Nanobody design against a Puccinia striiformis secreted protein

The target is a secreted protein, or possibly one domain of it, from the rust fungus Puccinia striiformis.

Target sequence: MNFSSFSMMLILGLIHCGATYARFPCNNPAYPGPHQATCSRPMKPSDFDPDFPPKKRERWMKSMSIVAPAKPSGGHLTCEHVSIDGHPSEKDKCCKFPKPLEAGNHDNYFNSILATLCYNA

Starting nanobody sequence: QVQLQESGGGLEQPGGSLRLSCATSGVDFVIFEVGWYRQAPGKQRELVATFIDGDVIDYADFVEGRFTISRDNAKNTVYLQMNGLRPEDTAVYYCHAKVYDLVTGLYLRYWGQGTQVTVSS

Modelled complex:
């Protein structure tokens, strides 16, 4: 995220100043070190190609989530109004990925991997 | 590196029982799938039973009702209880794991060395 984009989102976040935004930076002292503020949702049927094997799709939908970086708002980061590949974010996480997620991108992870890399915000 | 060590194979009579064990070890990895495959002489290696991301279990159609997969996370060990053994269950049984490397972010697969199960009349 560049300085110019961050500055514009901070201005919009101040306009939205509301009690609905979660505490998000990732600073829980029980989990030391820097964590990336991360938004997540479960996999949906639309995340799979139409010819993906149905039994494998069913298992992966139970076992995987899609994640994306939280966005700047009002001097903090938020997952409110974050859409991940066409669907709204559902959970706020603080994650230590081996490679940080890039703004504007999303990745998928098995839930057991996220539980190891992340704590709930 | 992840290491997988099978034990518990042997010779059994039809209708008998065996319990296979797979001890897992390693650091900086998440094992997100772990289970059992088998290979009979002249045949391709085939799934028997596996844990998929936590508590989801997938059994091959031929296993239903006779074999049970379980695990003891405190001992890092996965078990296959084999009941109602038949001559066609004769094979080398392999522990197999799918892992996520927490340092590199790579997905890797590991096989044990296998344990022989022989069911004779």
């Amino acid at each position: 995220m560049n300085f110019s984009s961050f500055s514009m989102m901070l201005i919009l976040g101040l306009i939205h100043c509301g009690a609905t935004y979660a505490r998000f930076p990732c600073n829980n002292p029980a989990y030391p070190g820097p964590h990336q503020a991360t938004c997540s949702r479960p996999m949906k049927p639309s995340d799979f190609d139409p010819d993906f094997p149905p039994k494998k799709r069913e298992r992966w939908m139970k076992s995987m989530s899609i994640v994306a970086p939280a966005k700047p708002s009002g001097g903090h980061l938020t997952c409110e109004h974050v859409s991940i590949d066409g669907h709204p974010s559902e959970k706020d996480k603080c994650c230590k990925f081996p490679k940080p997620l890039e703004a504007g991108n999303h990745d998928n992870y098995f839930n057991s991997i996220l539980a190891t890399l992340c704590y709930n915000a | 590196q992840v290491q997988l060590q099978e034990s518990g194979g042997g010779l059994e009579q039809p209708g008998g029982s065996l319990r296979l064990s797979c001890a897992t070890s390693g650091v900086d990895f998440v094992i997100f799938e772990v289970g059992w495959y088998r290979q009979a002489p002249g045949k391709q290696r085939e799934l028997v039973a596996t844990f998929i991301d936590g508590d989801v279990i997938d059994y091959a159609d031929f296993v239903e009702g006779r074999f049970t997969i379980s695990r003891d996370n405190a001992k890092n060990t996965v078990y296959l209880q084999m009941n109602g053994l038949r001559p066609e269950d004769t094979a080398v049984y392999y522990c197999h794991a799918k892992v996520y490397d927490l340092v590199t972010g790579l997905y890797l697969r590991y096989w044990g060395q296998g344990t022989q199960v022989t069911v004779s009349s």

The site combines helical target residues (Arg59, Ser63, Asn111, Ser112, Ile113, Thr116, Leu117) with Tyr109 and Phe110 on a strand and Pro98 in a loop. Numbering runs sequentially along each chain and follows no antibody scheme.

All structures and binding effects described here are computed, not measured in a laboratory. Each candidate is compared with the parent sequence, the best design up to that point, and its substitutions carry forward only if it ranks better.

1. What happens when the binder changes phenylalanine 32 to tyrosine and aspartate 53 to alanine? Phe32 rests against target Phe110 and Ile113, while Asp53 touches Ser63 and Phe110 and hydrogen-bonds to Asn111 and Ser112. Prediction: The candidate ranks far worse, with no reliable binding pose. Alanine cannot make those side-chain hydrogen bonds, a plausible cause, although the two substitutions are not separated.

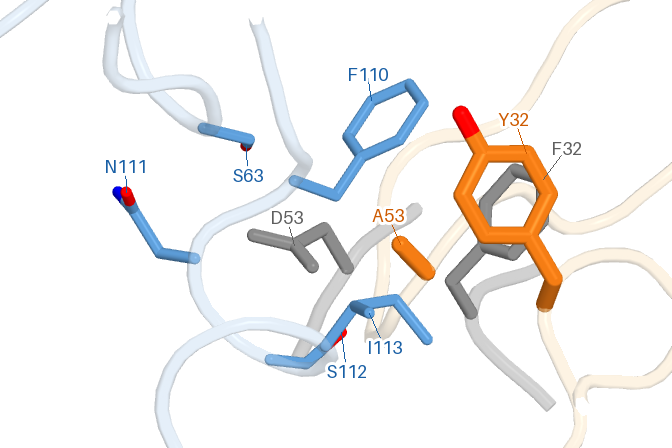
Aspartate 53 to alanine and phenylalanine 32 to tyrosine near target Ser63 and Phe110 to Ile113, with old side chains gray, new ones orange and target residues blue. Dashes in these pictures mark polar contacts in a single prediction; a bond that most other predictions lack is treated as absent in the text.

2. How does the binder fare with valine 30 to phenylalanine and phenylalanine 32 to leucine? In CDR1, Val30 lies against target Ser112, Ile113 and Thr116, and Phe32 against Phe110 and Ile113. Prediction: The pair is strongly deleterious and leaves the complex uncertain. A ring may crowd position 30, or leucine may underfill position 32.

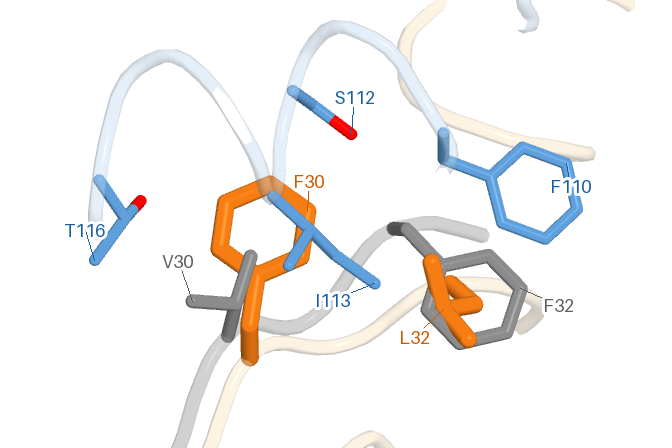
Valine 30 to phenylalanine and phenylalanine 32 to leucine beside target Phe110, Ser112, Ile113 and Thr116.

3. What follows from isoleucine 52 to valine and leucine 102 to phenylalanine? Binder Ile52, in CDR2, meets target Arg59, and Leu102, in CDR3, covers Thr116 and Leu117. Prediction: This candidate ranks much worse and cannot be placed confidently. Both positions stay hydrophobic, so size or shape may be the difficulty.

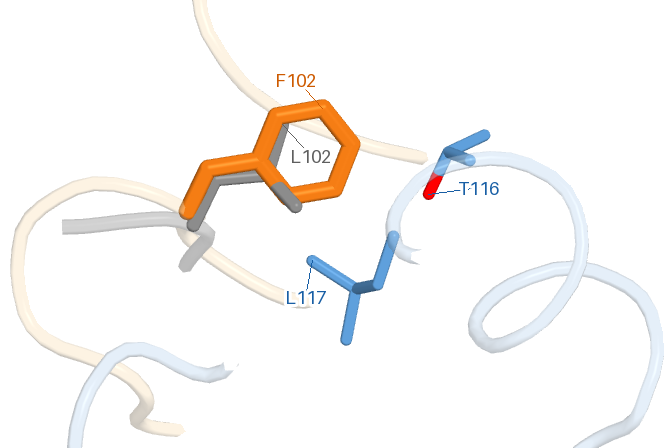
Leucine 102 to phenylalanine beside target Thr116 and Leu117.

4. What is the effect of valine 30 to arginine with threonine 104 to asparagine? Binder Val30 contacts target Ser112, Ile113 and Thr116, whereas Thr104 only grazes Pro98. Prediction: The combination is highly damaging, and no dependable pose emerges. A long, charged side chain may fit poorly where valine sits, though asparagine could contribute.

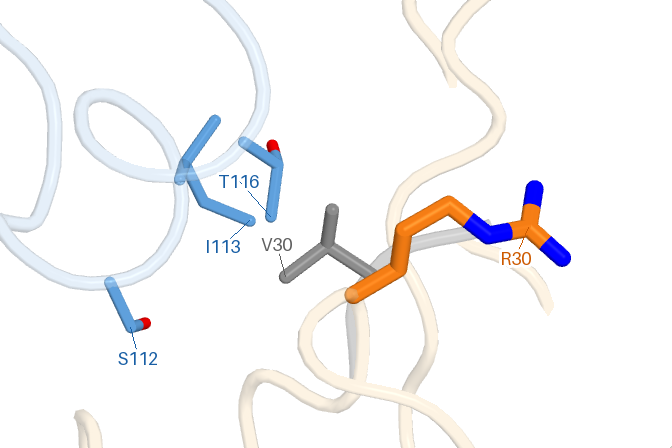
Valine 30 to arginine beside target Ser112, Ile113 and Thr116.

5. Where do aspartate 58 to serine and tyrosine 107 to glutamine leave the design? Binder Asp58 forms a salt bridge with target Arg59, and Tyr107 leans on Ile113. Prediction: It ranks worse, and its placement is unclear. Losing either the charge pair or the aromatic cover on Ile113 could account for this.

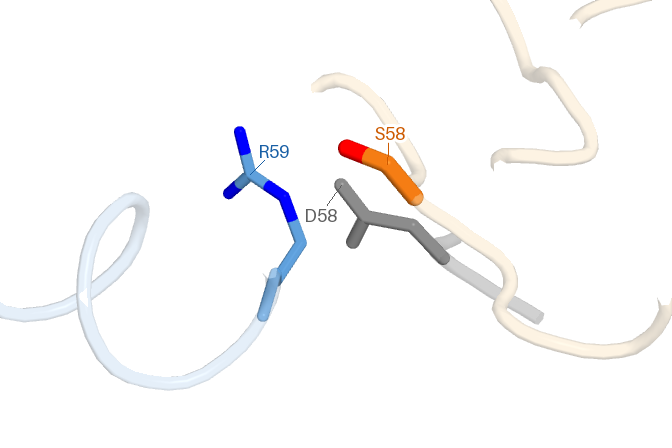
Aspartate 58 to serine beside target Arg59.

6. What comes of phenylalanine 32 to tyrosine with leucine 106 to aspartate? Binder Phe32 contacts target Phe110 and Ile113, and Leu106, in CDR3, has no lasting target contact. Prediction: The pair is beneficial and enters the parent sequence. Tyr32 keeps both ring contacts, while Asp106 gains a salt bridge to target Lys99, a likely source of the improvement. Since tyrosine is accommodated here, the loss of Asp53 becomes the stronger suspect in candidate 1.

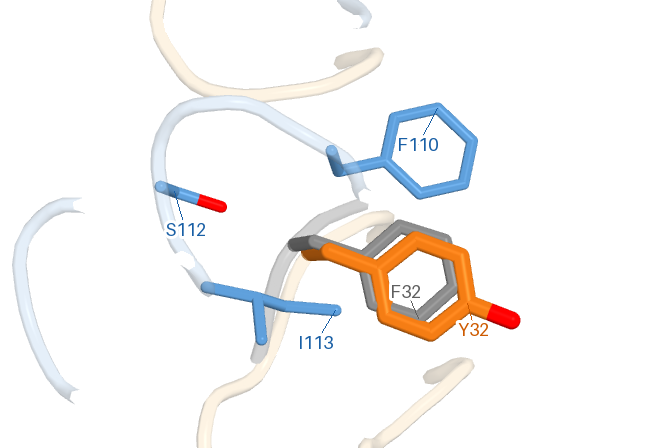
Phenylalanine 32 to tyrosine beside target Phe110, Ser112 and Ile113.

7. How do aspartate 58 to isoleucine and glycine 105 to isoleucine affect the ranking? Binder Asp58 pairs with target Arg59, and Gly105 brushes Pro98 and Lys99. Prediction: The candidate ranks far worse, without a trustworthy pose. Isoleucine cannot form the salt bridge at 58, and at 105 it may restrict a loop shape that glycine allows.

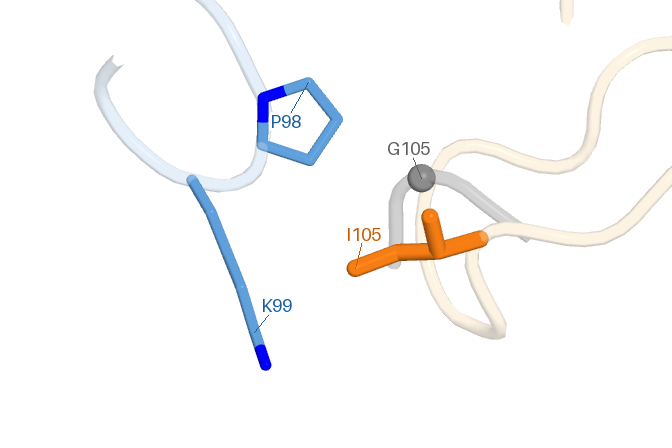
Glycine 105 to isoleucine beside target Pro98 and Lys99.

8. What results from isoleucine 52 to leucine and lysine 98 to arginine? In the parent sequence, binder Ile52 only skims target Arg59, Ser63 and Phe110, and binder Lys98 makes no consistent contact. Prediction: These substitutions are advantageous, and both are kept. Leu52 settles against target Arg59, Trp60, Ser63 and Phe110, while Arg98 still has no stable partner on the target. Leucine branches farther from the backbone and probably fills this surface better, though its effect is not isolated.

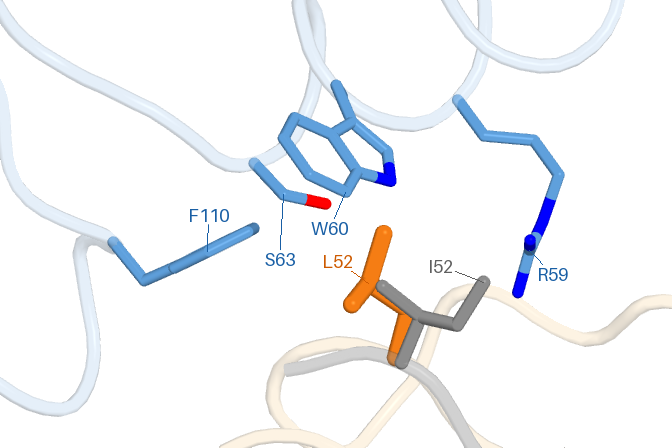
Isoleucine 52 to leucine beside target Arg59, Trp60, Ser63 and Phe110.

9. How does the design respond to valine 30 to isoleucine and glycine 105 to serine? Binder Val30 sits on target Ser112, Ile113 and Thr116, and Gly105 lightly touches Pro98. Prediction: It ranks much worse. Ile30 loses Ser112, Ser105 still just grazes Pro98, and binder Tyr100 and Leu102 both lose target Leu117. Slight extra bulk at either position may shift CDR3 on the helix.

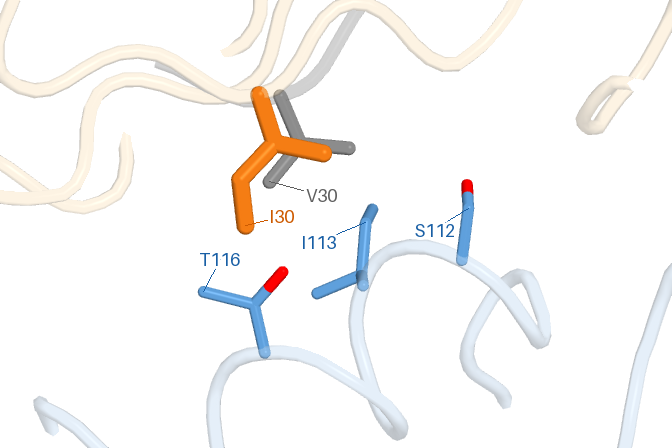
Valine 30 to isoleucine beside target Ser112, Ile113 and Thr116.

10. What do valine 30 to threonine and leucine 52 to asparagine do? Binder Val30 meets target Ser112, Ile113 and Thr116, while Leu52 spans Arg59, Trp60, Ser63 and Phe110. Prediction: Together they are severely damaging. Thr30 gains a hydrogen bond to Thr116, but Asn52 retains only Arg59. Binder Asp53 also loses its packing and backbone hydrogen bond with Ser112, and Asp58 its packing on Arg59. A polar residue at 52 probably loosens CDR2.

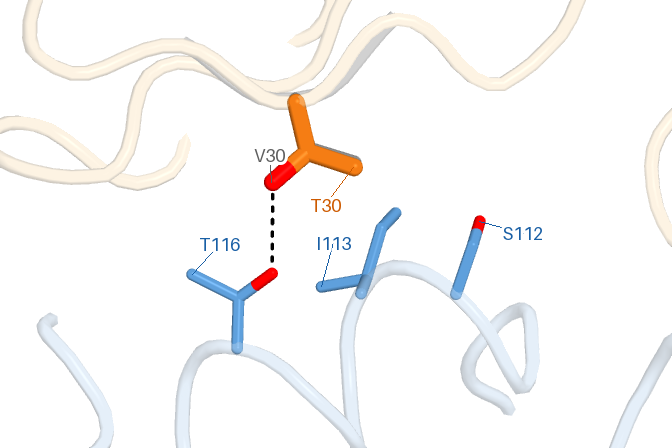
Valine 30 to threonine beside target Ser112, Ile113 and Thr116.

11. What is expected from leucine 108 to phenylalanine and arginine 109 to aspartate? Neither of these binder CDR3 residues contacts the target steadily. Prediction: The candidate ranks better and becomes the parent sequence. The new side chains also lack steady contacts, but binder Asp53 picks up a hydrogen bond to the backbone of target Asn111, as in the starting design. Direct contacts do not explain the gain, which may reflect loop shape or overall charge.

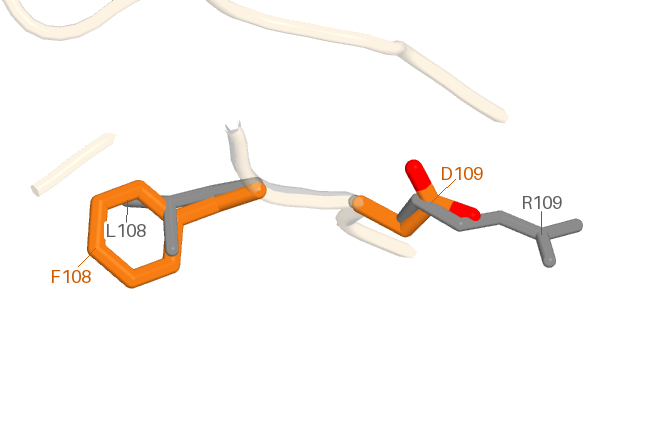
Leucine 108 to phenylalanine and arginine 109 to aspartate, with no target residue near enough to draw.

12. How does leucine 102 to lysine with tyrosine 107 to phenylalanine compare? Binder Leu102 lies over target Thr116 and Leu117, and Tyr107 touches Ile113. Prediction: The pairing is strongly deleterious. Phe107 keeps Ile113, but Lys102 holds only Leu117, and the salt bridge from binder Asp106 to target Lys99 disappears. Lysine may suit this largely nonpolar patch poorly, though the missing tyrosine hydroxyl could matter too.

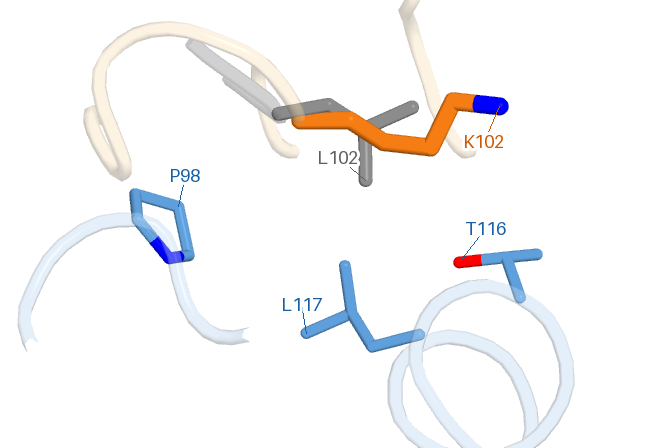
Leucine 102 to lysine near target Pro98, Thr116 and Leu117.

13. What happens with tyrosine 32 to asparagine and leucine 102 to phenylalanine? Binder Tyr32 rests on target Phe110 and Ile113, and Leu102 on Thr116 and Leu117. Prediction: This design ranks far worse. Phe102 adds Ile113 to its contacts, but Asn32 has no stable contact. Binder Val30 trades all its packing for a backbone hydrogen bond to Ser112, as Ile31 meets Ser112 and Glu33 meets Phe110. CDR1 appears to rearrange, perhaps for lack of its ring.

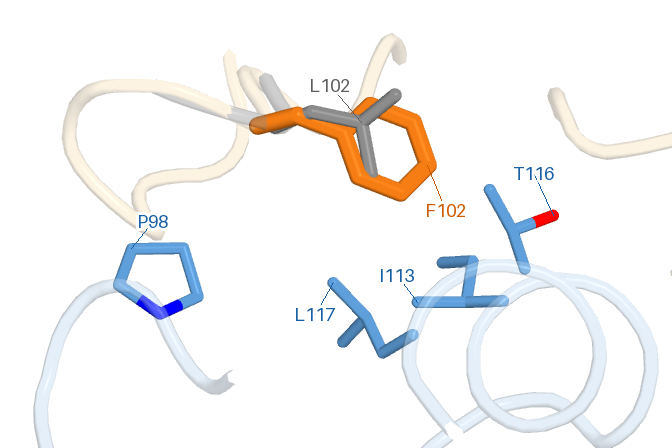
Leucine 102 to phenylalanine near target Pro98, Ile113, Thr116 and Leu117.

14. What is the outcome of tyrosine 32 to isoleucine and tyrosine 100 to histidine? Binder Tyr32 contacts target Phe110 and Ile113, while binder Tyr100 reaches Pro98, Tyr109, Ile113 and Leu117. Prediction: The substitutions are highly damaging, and the pose is unresolved. Two large rings give way to smaller side chains, which probably cover the hydrophobic surface around Ile113 less well.

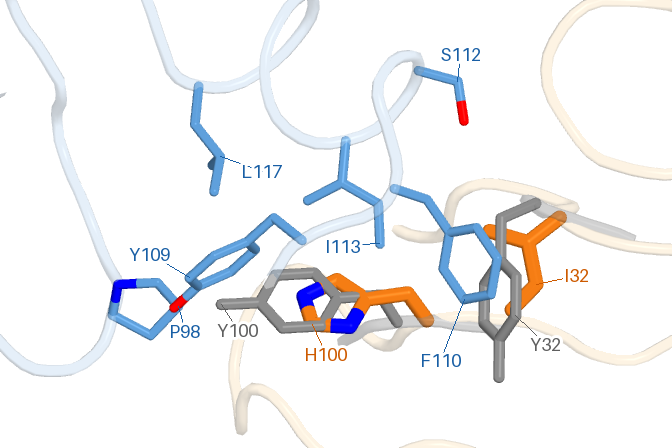
Tyrosine 100 to histidine and tyrosine 32 to isoleucine near target Pro98, Tyr109, Phe110, Ile113 and Leu117.

15. How does the binder fare with aspartate 58 to glutamine and glycine 105 to lysine? Its Asp58 makes a salt bridge to target Arg59, and Gly105 skims Pro98 and Lys99. Prediction: It ranks much worse, with no convincing arrangement on the target. Glutamine lacks the charge to pair with Arg59, and lysine may crowd the loop or repel Lys99.

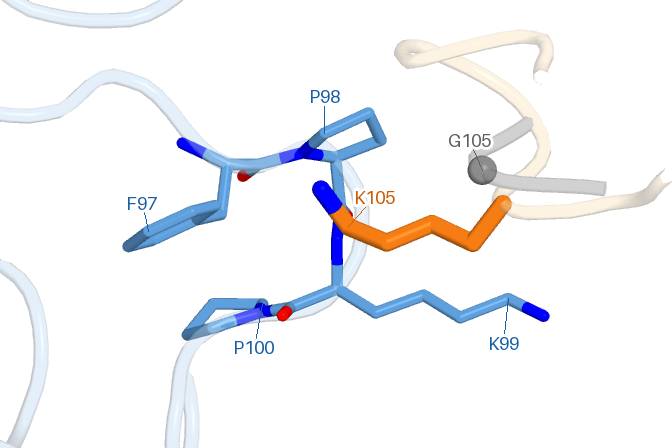
Glycine 105 to lysine, overlaid on the parent's pose, near target Phe97, Pro98, Lys99 and Pro100.

16. What follows from tyrosine 32 to phenylalanine and aspartate 53 to tyrosine? Binder Tyr32 touches target Phe110 and Ile113, while Asp53 contacts Ser63 and Phe110 and hydrogen-bonds to Asn111 and Ser112. Prediction: The pair is severely deleterious. Phe32 keeps both contacts, but Tyr53 loses Phe110 and all the hydrogen bonds. Binder Leu52 loses Trp60, Ser63 and Phe110, although binder Asp61 gains a salt bridge to target Lys55. The bulky ring at 53 likely displaces CDR2.

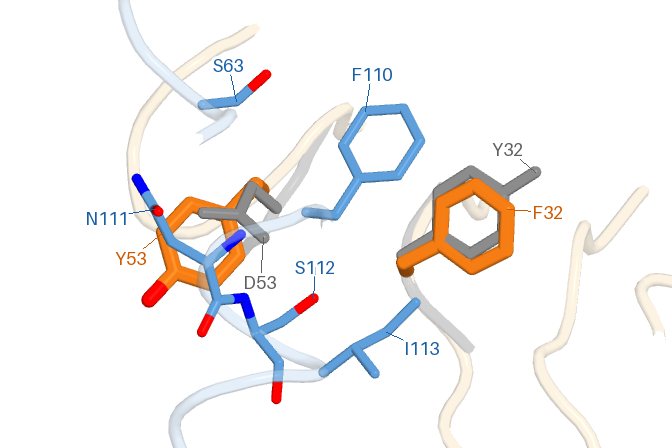
Aspartate 53 to tyrosine and tyrosine 32 to phenylalanine near target Ser63 and Phe110 to Ile113.

The best design overall is candidate 11, which ranks far better than the start and has a confidently predicted interface. It carries Tyr32, Leu52, Arg98, Asp106, Phe108 and Asp109.

Final sequence: QVQLQESGGGLEQPGGSLRLSCATSGVDFVIYEVGWYRQAPGKQRELVATFLDGDVIDYADFVEGRFTISRDNAKNTVYLQMNGLRPEDTAVYYCHARVYDLVTGDYFDYWGQGTQVTVSS

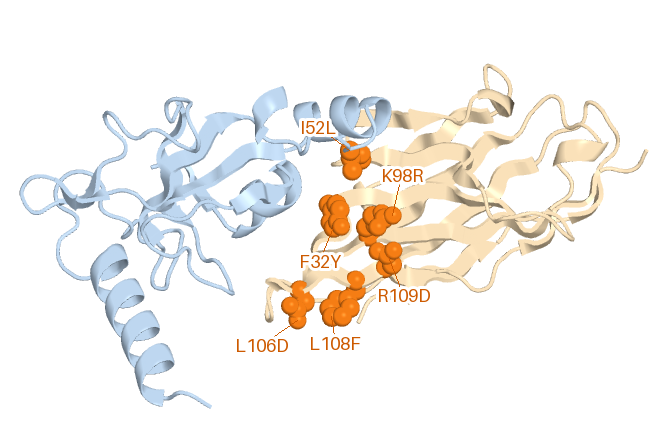
The final complex, with the target pale blue, the binder pale orange and side chains that differ from the start as orange spheres.

The predictions favor a binder that covers the target's hydrophobic surface around Phe110, Ile113 and Leu117 with aromatic rings at 32, 100 and 107, flanked by a compact valine at 30 and a leucine at 102. Leucine at 52 suits the patch formed by target Arg59, Trp60, Ser63 and Phe110. Three binder aspartates supply the polar contacts: Asp53 hydrogen-bonds to target Asn111 and Ser112, Asp58 pairs with Arg59, and Asp106 pairs with Lys99.

The predictions disfavor replacing Asp53 or Asp58, removing the ring at 32, enlarging Val30 or Gly105, and placing polar or charged side chains at 52 or 102. Because every candidate changes two residues, these preferences for individual positions remain inferences.